Target, pyridoxamine 5'-phosphate oxidase N-terminal domain-containing protein: MRKPVPMLDSHLSGDEFLKLIVDSFQSVVFGTVDQNGDPHTNVADIEVLDGNRLIFATTYQKPFYQRLKAHPRISITALKGSETLDSVGFTLTGTATEVNQQYLEQIFDARPEMQQISSNHSERRSILRPFAITPIAGSIYDLRQQPIFQKRIEF

Starting minibinder: RLVIEHVKRTGSTDKDDIELAIALGRILILLFGDPEQPTPNGEEIKAFAAEYLRVAEAAAERRRRAQ

In silico complex, binder last:
């Protein structure tokens, strides 16, 4: 379950920012580039924070997978809030690299719904491929505050 | 343990069971059934997701009636 975003201030660390992405946002929009240089967006879940890297999975059957393999520099963004003045949003740029299949076990251990897929859908599990995002730079904005809070973080 | 089979077998209205079934329906669509990134098994995934959501809604309705 996604956690509420706490009130943010200038003490927010890079590690805390990454933890918010997993714990409070989870579903993010990826910006990727295909082999022709064309931009694409799609939604995926960020499942685990492993050290300073964000772990997610996708299937190798999707064009998203091929875009990641061809062009690993990506961005992710999300916006959370049900009202204009209760919104928190972030963006992060980084490099997404396919990682050892053993990282799927971390995802399954962290996510009960992924455990259901692992246990009952071995065919579907076999097409999953884990990736790690190594962050480069990000920004977070909190419109719940006056004045508006914003912070840029370099990694 | 399959949460959908647990709910079907026991008639569970536990909130955590309902939330897990809904979450699984969502993740099946997100990982395997995204219309913008079609996969060979898209119709099968839609059927699985629909079944999870149907079971969860029926359990939620039983829970509301009991309150």
């Amino acid at each position: 379950m996604r956690k509420p975003v706490p009130m943010l201030d200038s003490h927010l660390s890079g590690d805390e920012f990454l933890k918010l992405i997993v714990d409070s946002f989870q579903s993010v929009v990826f910006g990727t580039v295909d082999q022709n240089g064309d931009p694409h967006t799609n939604v995926a879940d960020i499942e685990v924070l492993d050290g300073n890297r964000l772990i997610f999975a996708t299937t190798y059957q999707k064009p998203f997978y091929q875009r990641l393999k061809a062009h690993p520099r990506i961005s992710i963004t999300a916006l959370k809030g049900s009202e204009t003045l209760d919104s928190v949003g972030f963006t992060l740029t980084g490099t997404a690299t396919e990682v050892n299949q053993q990282y799927l076990e971390q995802i399954f251990d962290a996510r009960p719904e992924m455990q259901q897929i692992s246990s009952n859908h071995s065919e579907r599990r076999s097409i999953l491929r884990p990736f790690a995002i190594t962050p480069i730079a990000g920004s977070i904005y909190d419109l719940r505050q006056q004045p508006i809070f914003q912070k840029r973080i370099e990694f | 343990r399959l949460v959908i089979e647990h709910v079907k077998r026991t008639g569970s209205t536990d909130k955590d069971d309902i939330e897990l079934a809904i979450a699984l329906g969502r993740i099946l669509i997100l990982l395997f059934g995204d219309p913008e990134q079609p996969t060979p098994n898209g119709e099968e995934i839609k059927a699985f997701a629909a079944e999870y959501l149907r079971v969860a809604e029926a359990a939620a309705e039983r829970r509301r009636r009991a309150q």

Nothing here is measured: all structures and effects on binding are a model's predictions.

## Round 1: Arg26→Lys/Asp34→Tyr

The mutations fall in the binder's second helix and the following loop. The starting design has no reliable placement on the target, so neither old residue has assignable contacts. The pair is inferior by the score and is dropped. The variant cannot be placed either, leaving the result unexplained.

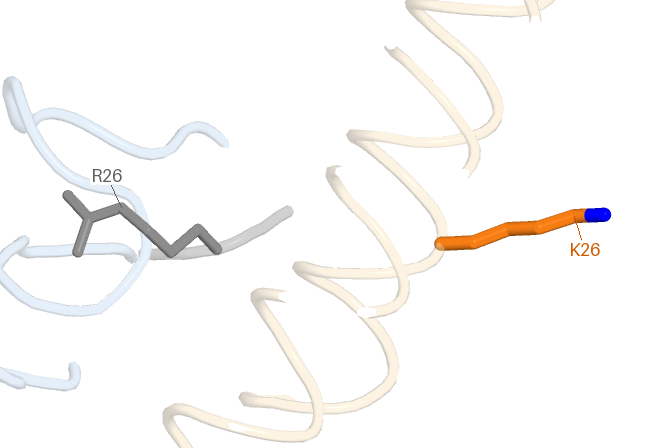
Arg26→Lys, with the old binder overlaid on the new pose; old side chains are gray, new ones orange and target residues blue, though none is near enough to appear here. Only one of the repeated predictions is pictured each time, with dashes for its possible hydrogen bonds; the text counts only contacts that most of the models share.

## Round 2: Ile27→Lys

Ile27, also in helix 2 and without assignable contacts, becomes lysine. Predicted affinity is far higher, and this variant becomes the parent sequence. The binder now docks, with Lys27 forming salt bridges to target Asp45, Glu47 and Glu113 and lying against Met114. A positive charge in this acidic cluster probably anchors the helix as isoleucine cannot.

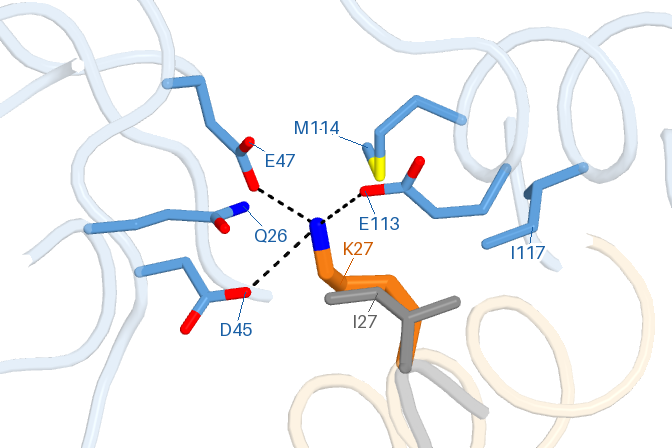
Ile27→Lys among target Gln26, Asp45, Glu47, Glu113, Met114 and Ile117.

## Round 3: Arg26→Ala/Leu31→Tyr

Binder Arg26 pairs with target Asp45, though near the like charge of Arg2. Binder Leu31 rests on target Met114 and Leu128, with a backbone hydrogen bond to Lys62. The mutations are predicted to impair binding severely and are rejected. The binder no longer docks reliably, perhaps through the lost salt bridge, crowding by tyrosine, or both.

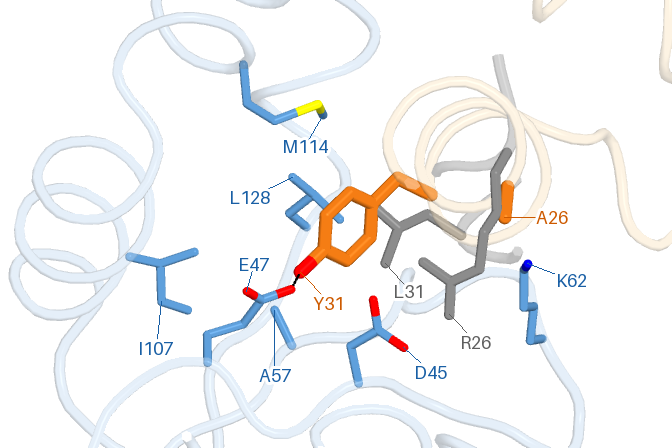
Arg26→Ala/Leu31→Tyr with target residues including Asp45, Lys62, Met114 and Leu128.

## Round 4: Leu2→Lys

Leu2, in the binder's N-terminal loop, touches target Asn120. With lysine, predicted affinity is lower, so leucine stays. Lys2 keeps that contact. Elsewhere, binder Thr39 meets target Gln61, while binder Phe32 and Gly33 lose target Thr59 and Lys62, respectively. These distant shifts offer no clear explanation.

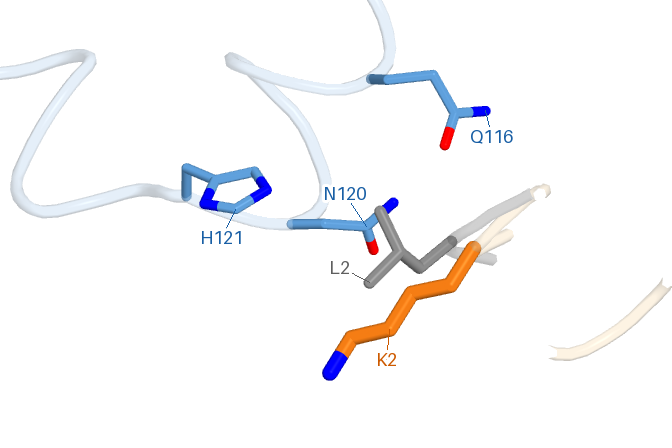
Leu2→Lys beside target Gln116, Asn120 and His121.

## Round 5: Phe48→Glu

Phe48, in binder helix 3, leans on target Arg124. Glutamate is predicted to improve binding and joins the parent sequence. Glu48 forms a salt bridge with that arginine, while binder Glu44 and Ile45 loosen their hold on it and Gly33 loses its backbone bond to target Lys62. A well-placed acid apparently suits the arginine better than an aromatic ring does.

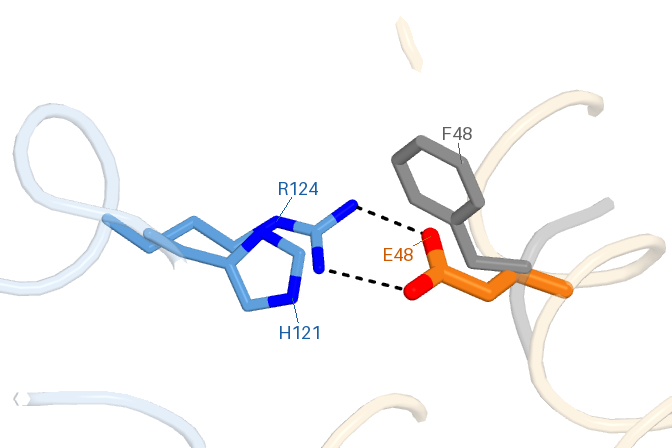
Phe48→Glu with target His121 and Arg124.

## Round 6: Gln37→Gly

Gln37, in the binder loop after helix 2, sits against target Pro63. Glycine leaves predicted binding about the same and is not adopted. It makes no lasting contact, and binder Phe32 slips off target Thr59, suggesting that neither contact contributes much.

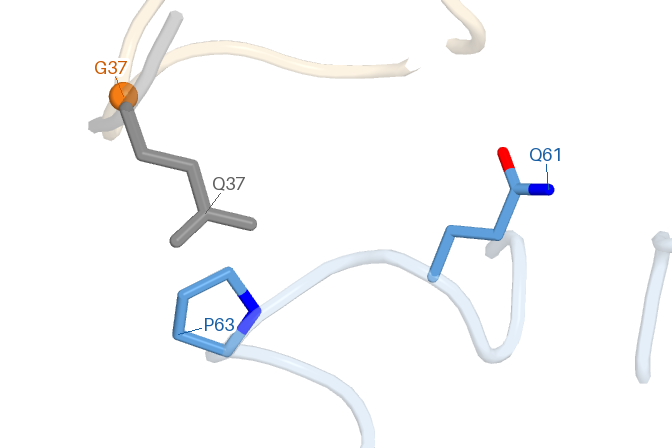
Gln37→Gly near target Gln61 and Pro63.

## Round 7: Leu31→Lys/Asp34→Thr

Binder Leu31 contacts target Met114 and Leu128, and binder Asp34 touches target Lys62. The modelled interface deteriorates sharply, and the parent sequence stands. Lys31 bonds to target Glu47 and the Ala57 backbone but gives up Leu128. Binder Thr34 has no stable partner, and Leu2, Val3 and Leu20 lose packing. The new salt bridge may not repay putting a charge in a hydrophobic site, though the mutations cannot be judged separately.

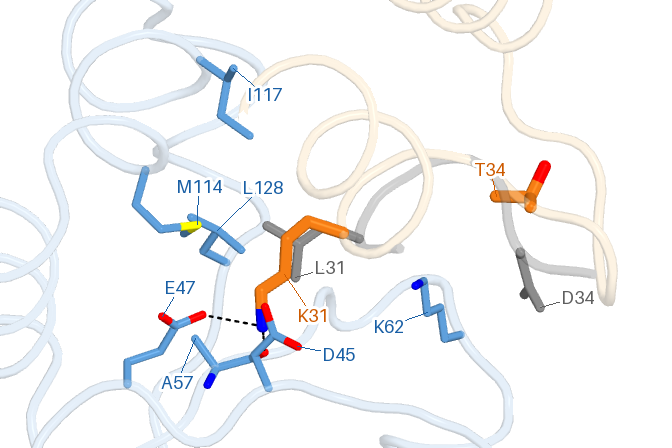
Leu31→Lys/Asp34→Thr with target residues including Glu47, Ala57, Lys62, Met114 and Leu128.

## Round 8: Glu36→Trp

Binder loop residue Glu36 forms a salt bridge with target Arg67. The tryptophan variant is about level by the score, and glutamate stays. Trp36 finds no consistent contact, and binder Phe32 leaves target Thr59. The bridge seems dispensable, as solvent-exposed ion pairs often are.

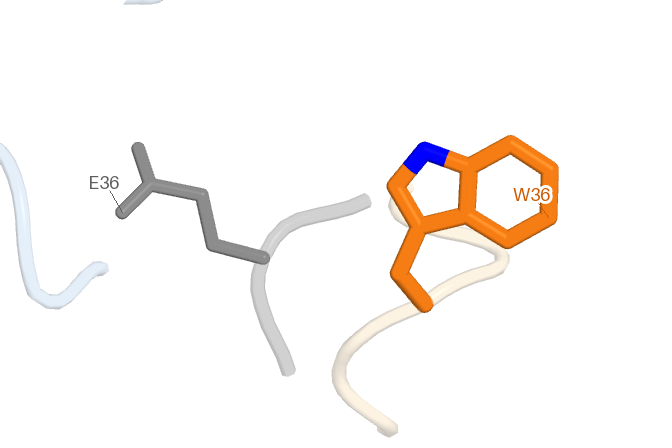
Glu36→Trp, with the old binder overlaid on the new pose and no target residue near enough to draw.

## Round 9: Leu24→Gln

Leu24, in binder helix 2, lies against target Glu113, Gln116 and Ile117. Glutamine is predicted to impair binding and is discarded. It keeps those neighbours and hydrogen-bonds to Gln116, but binder Leu20 loses that residue, and binder Leu2 moves onto it from target Asn120. The new bond may not cover the cost of desolvating an amide and disturbing nearby packing.

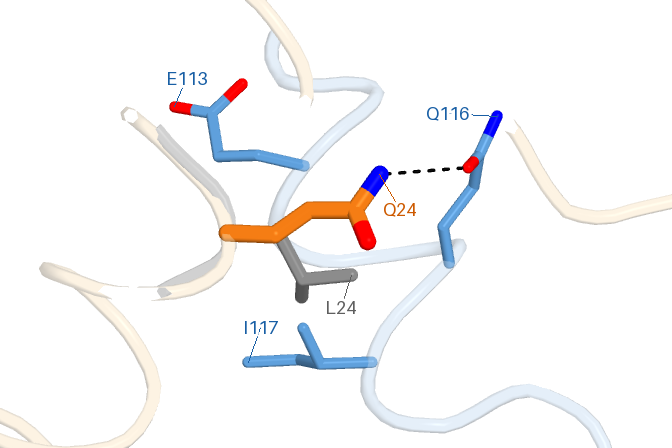
Leu24→Gln against target Glu113, Gln116 and Ile117.

## Round 10: Gln37→Asp

Binder Gln37, next to target Pro63, becomes a shorter, acidic residue. Predicted affinity is essentially unchanged, and the parent sequence is kept. Asp37 holds no contact, binder Gly33 regains its backbone bond to target Lys62, and binder Glu36 parts from target Arg67. This stretch of loop again appears tolerant.

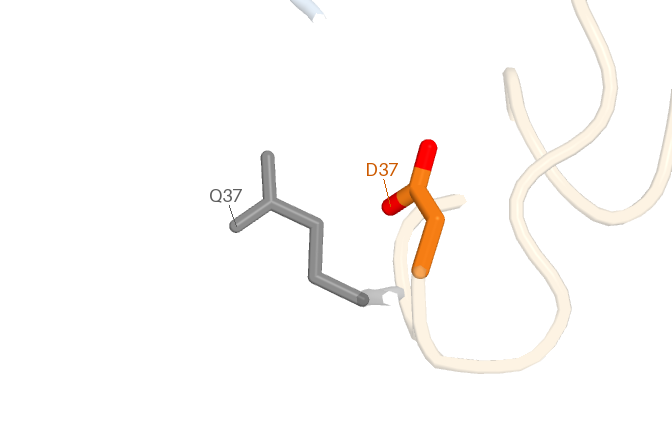
Gln37→Asp, with the old binder superposed on the new pose and no target residue within drawing range.

## Round 11: Val3→Phe/Glu19→Ile

Val3, in binder helix 1, meets target Gln116 through packing and a backbone hydrogen bond, while Glu19 in helix 2 touches target Met1. The pair is inferior by the score and is dropped. Phe3 keeps the packing but not the bond, and Ile19 only grazes Met1. Binder Arg1, Leu2 and Leu20 also lose contacts. The ring may displace the N-terminus, although Ile19 could share the blame.

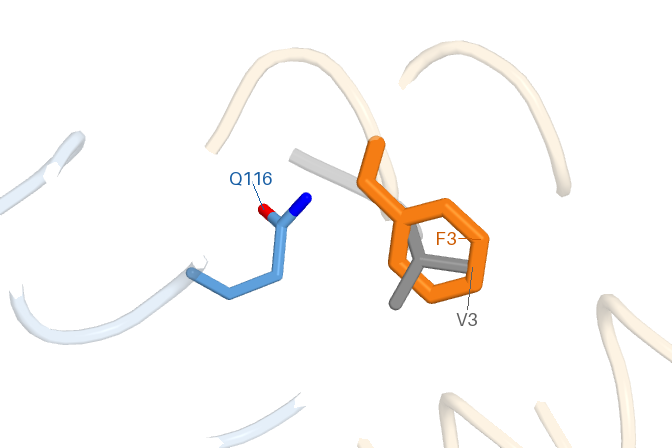
Val3→Phe beside target Gln116.

## Round 12: Leu20→Gly

Leu20, in binder helix 2, covers target Pro112, Glu113 and Gln116. The modelled interface deteriorates with glycine, so leucine remains. Gly20 holds none of them, and binder Leu2 and Ala23 lose target Asn120 and Glu113, respectively. Lost packing and glycine's low helix propensity are both plausible causes.

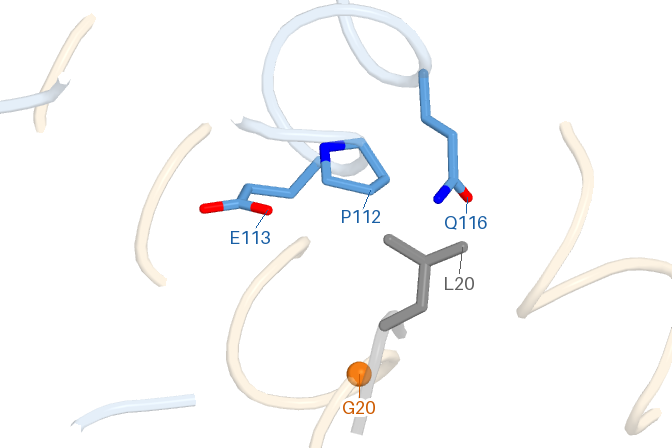
Leu20→Gly opposite target Pro112, Glu113 and Gln116.

## Round 13: Gln37→Tyr/Ile45→Gln

Binder Gln37 contacts target Pro63, and Ile45 in binder helix 3 just brushes target Arg124. Predicted affinity is lower, and neither mutation is kept. Tyr37 still meets the proline and Gln45 settles against the arginine, so the contacts do not account for the decline.

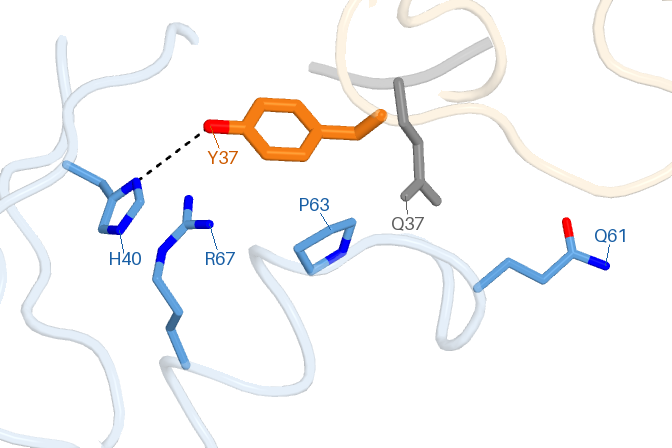
Gln37→Tyr with target His40, Gln61, Pro63 and Arg67.

## Round 14: Leu24→Thr/Gly33→Val

Binder Leu24 touches target Glu113, Gln116 and Ile117, whereas Gly33, just past binder helix 2, has no stable partner. The variant is superior by the score, and both mutations enter the parent sequence. Thr24 contacts only Gln116, Val33 makes no lasting contact, and binder Leu2 shifts from target Asn120 to Gln116. A smaller residue at 24 or a stiffer loop might help, but neither effect is isolated.

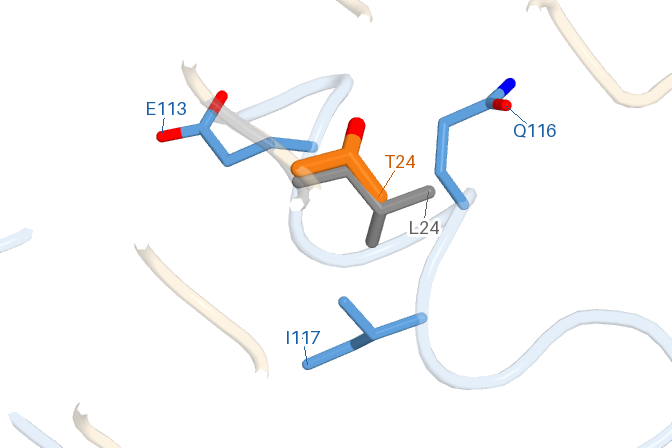
Leu24→Thr with target Glu113, Gln116 and Ile117.

## Round 15: Val3→Ile/Phe32→Tyr

Binder Val3 holds target Gln116, and Phe32, ending binder helix 2, nestles among target Thr59, Ile117, Arg124, Ile127 and Leu128. Predicted binding hardly changes, and the pair is not carried forward. Both new residues preserve these contacts, and Tyr32 adds hydrogen bonds to target Ser118 and the Arg124 backbone. Those bonds may merely offset the hydroxyl's lost contact with water.

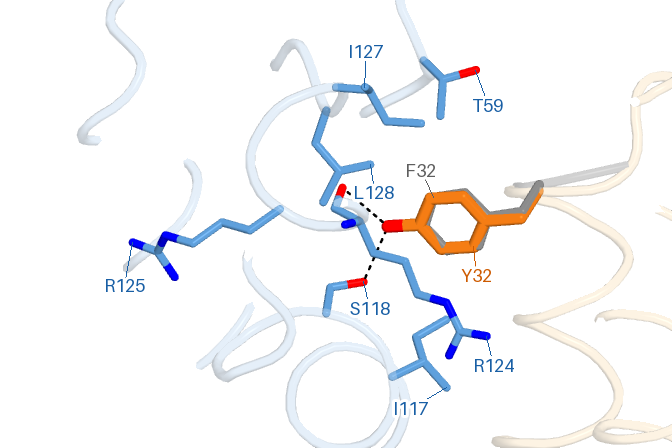
Phe32→Tyr among target residues including Thr59, Ile117, Ser118, Arg124, Ile127 and Leu128.

## Round 16: Leu28→Ser

Leu28, in binder helix 2, presses on target Ile117. Serine is predicted to impair binding greatly and is rejected. Ser28 scarcely reaches target Met114 and the pose shifts, with binder Leu2 and Leu20 losing target Gln116 and binder Leu30 losing target Ala44. Leucine's nonpolar bulk probably helps seat the whole helix.

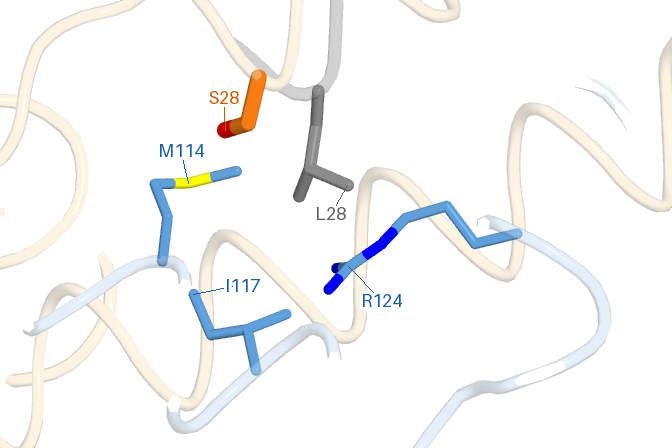
Leu28→Ser near target Met114, Ile117 and Arg124.

## Round 17: Leu20→Phe/Gln37→Phe

Binder Leu20 rests on target Pro112, Glu113 and Gln116. Binder Gln37 touches target Pro63 and, in this parent sequence, hydrogen-bonds to the Gln61 backbone. The modelled interface deteriorates, and the pair is dropped. Both rings retain the packing, but that bond disappears. Binder Val33 and Pro40 gain contacts while Leu2, Val3 and Ala23 lose some. Phe20 may crowd its neighbours, though Phe37 could also contribute.

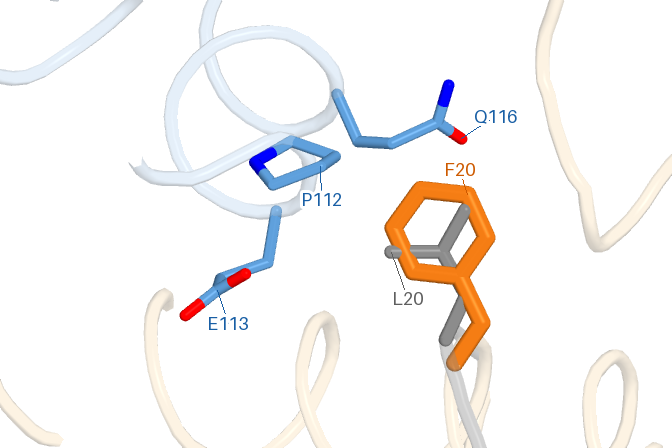
Leu20→Phe against target Pro112, Glu113 and Gln116.

## What the predictions favor

The best design carries Leu24→Thr/Ile27→Lys/Gly33→Val/Phe48→Glu. It is far superior to the start by the score, with a confidently modelled interface.

Final sequence: RLVIEHVKRTGSTDKDDIELAIATGRKLILLFVDPEQPTPNGEEIKAEAAEYLRVAEAAAERRRRAQ

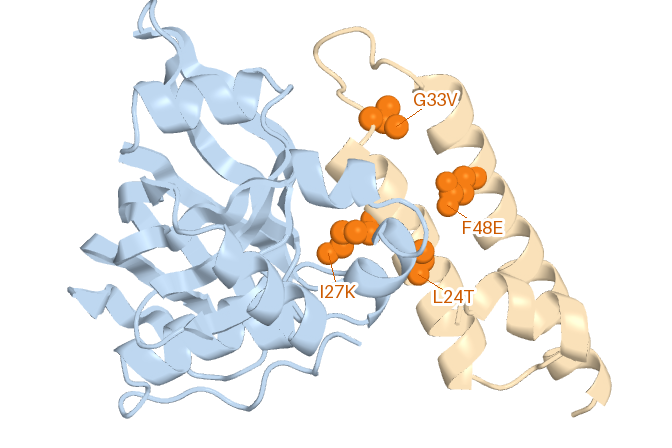
The final complex, with the target pale blue, the binder pale orange and side chains that differ from the start as orange spheres.

The predictions favor an interface built on binder helix 2, above all a lysine at 27 facing target Asp45, Glu47 and Glu113. Around it they favor nonpolar side chains: Leu28 on target Ile117, Leu31 on target Met114 and Leu128, and Leu20 across target Pro112, Glu113 and Gln116. An aromatic ring at 32 fills the neighbouring pocket, where tyrosine appears tolerated.

At the edges, an acid at 48 suits target Arg124, binder Arg26 pairs with target Asp45, and valine or isoleucine at 3 preserves the backbone bond to target Gln116. Binder Thr24 and Val33 are supported only as a pair. Loop positions 36 and 37 accept the single mutations tried without benefit.

The predictions argue against glycine at 20, serine at 28, glutamine at 24 and lysine at 2. On the weaker evidence of paired mutations, they also disfavor lysine or tyrosine at 31 and phenylalanine at 3 or 20. An added hydrogen bond or salt bridge does not guarantee higher predicted affinity, especially when nonpolar packing is lost with it.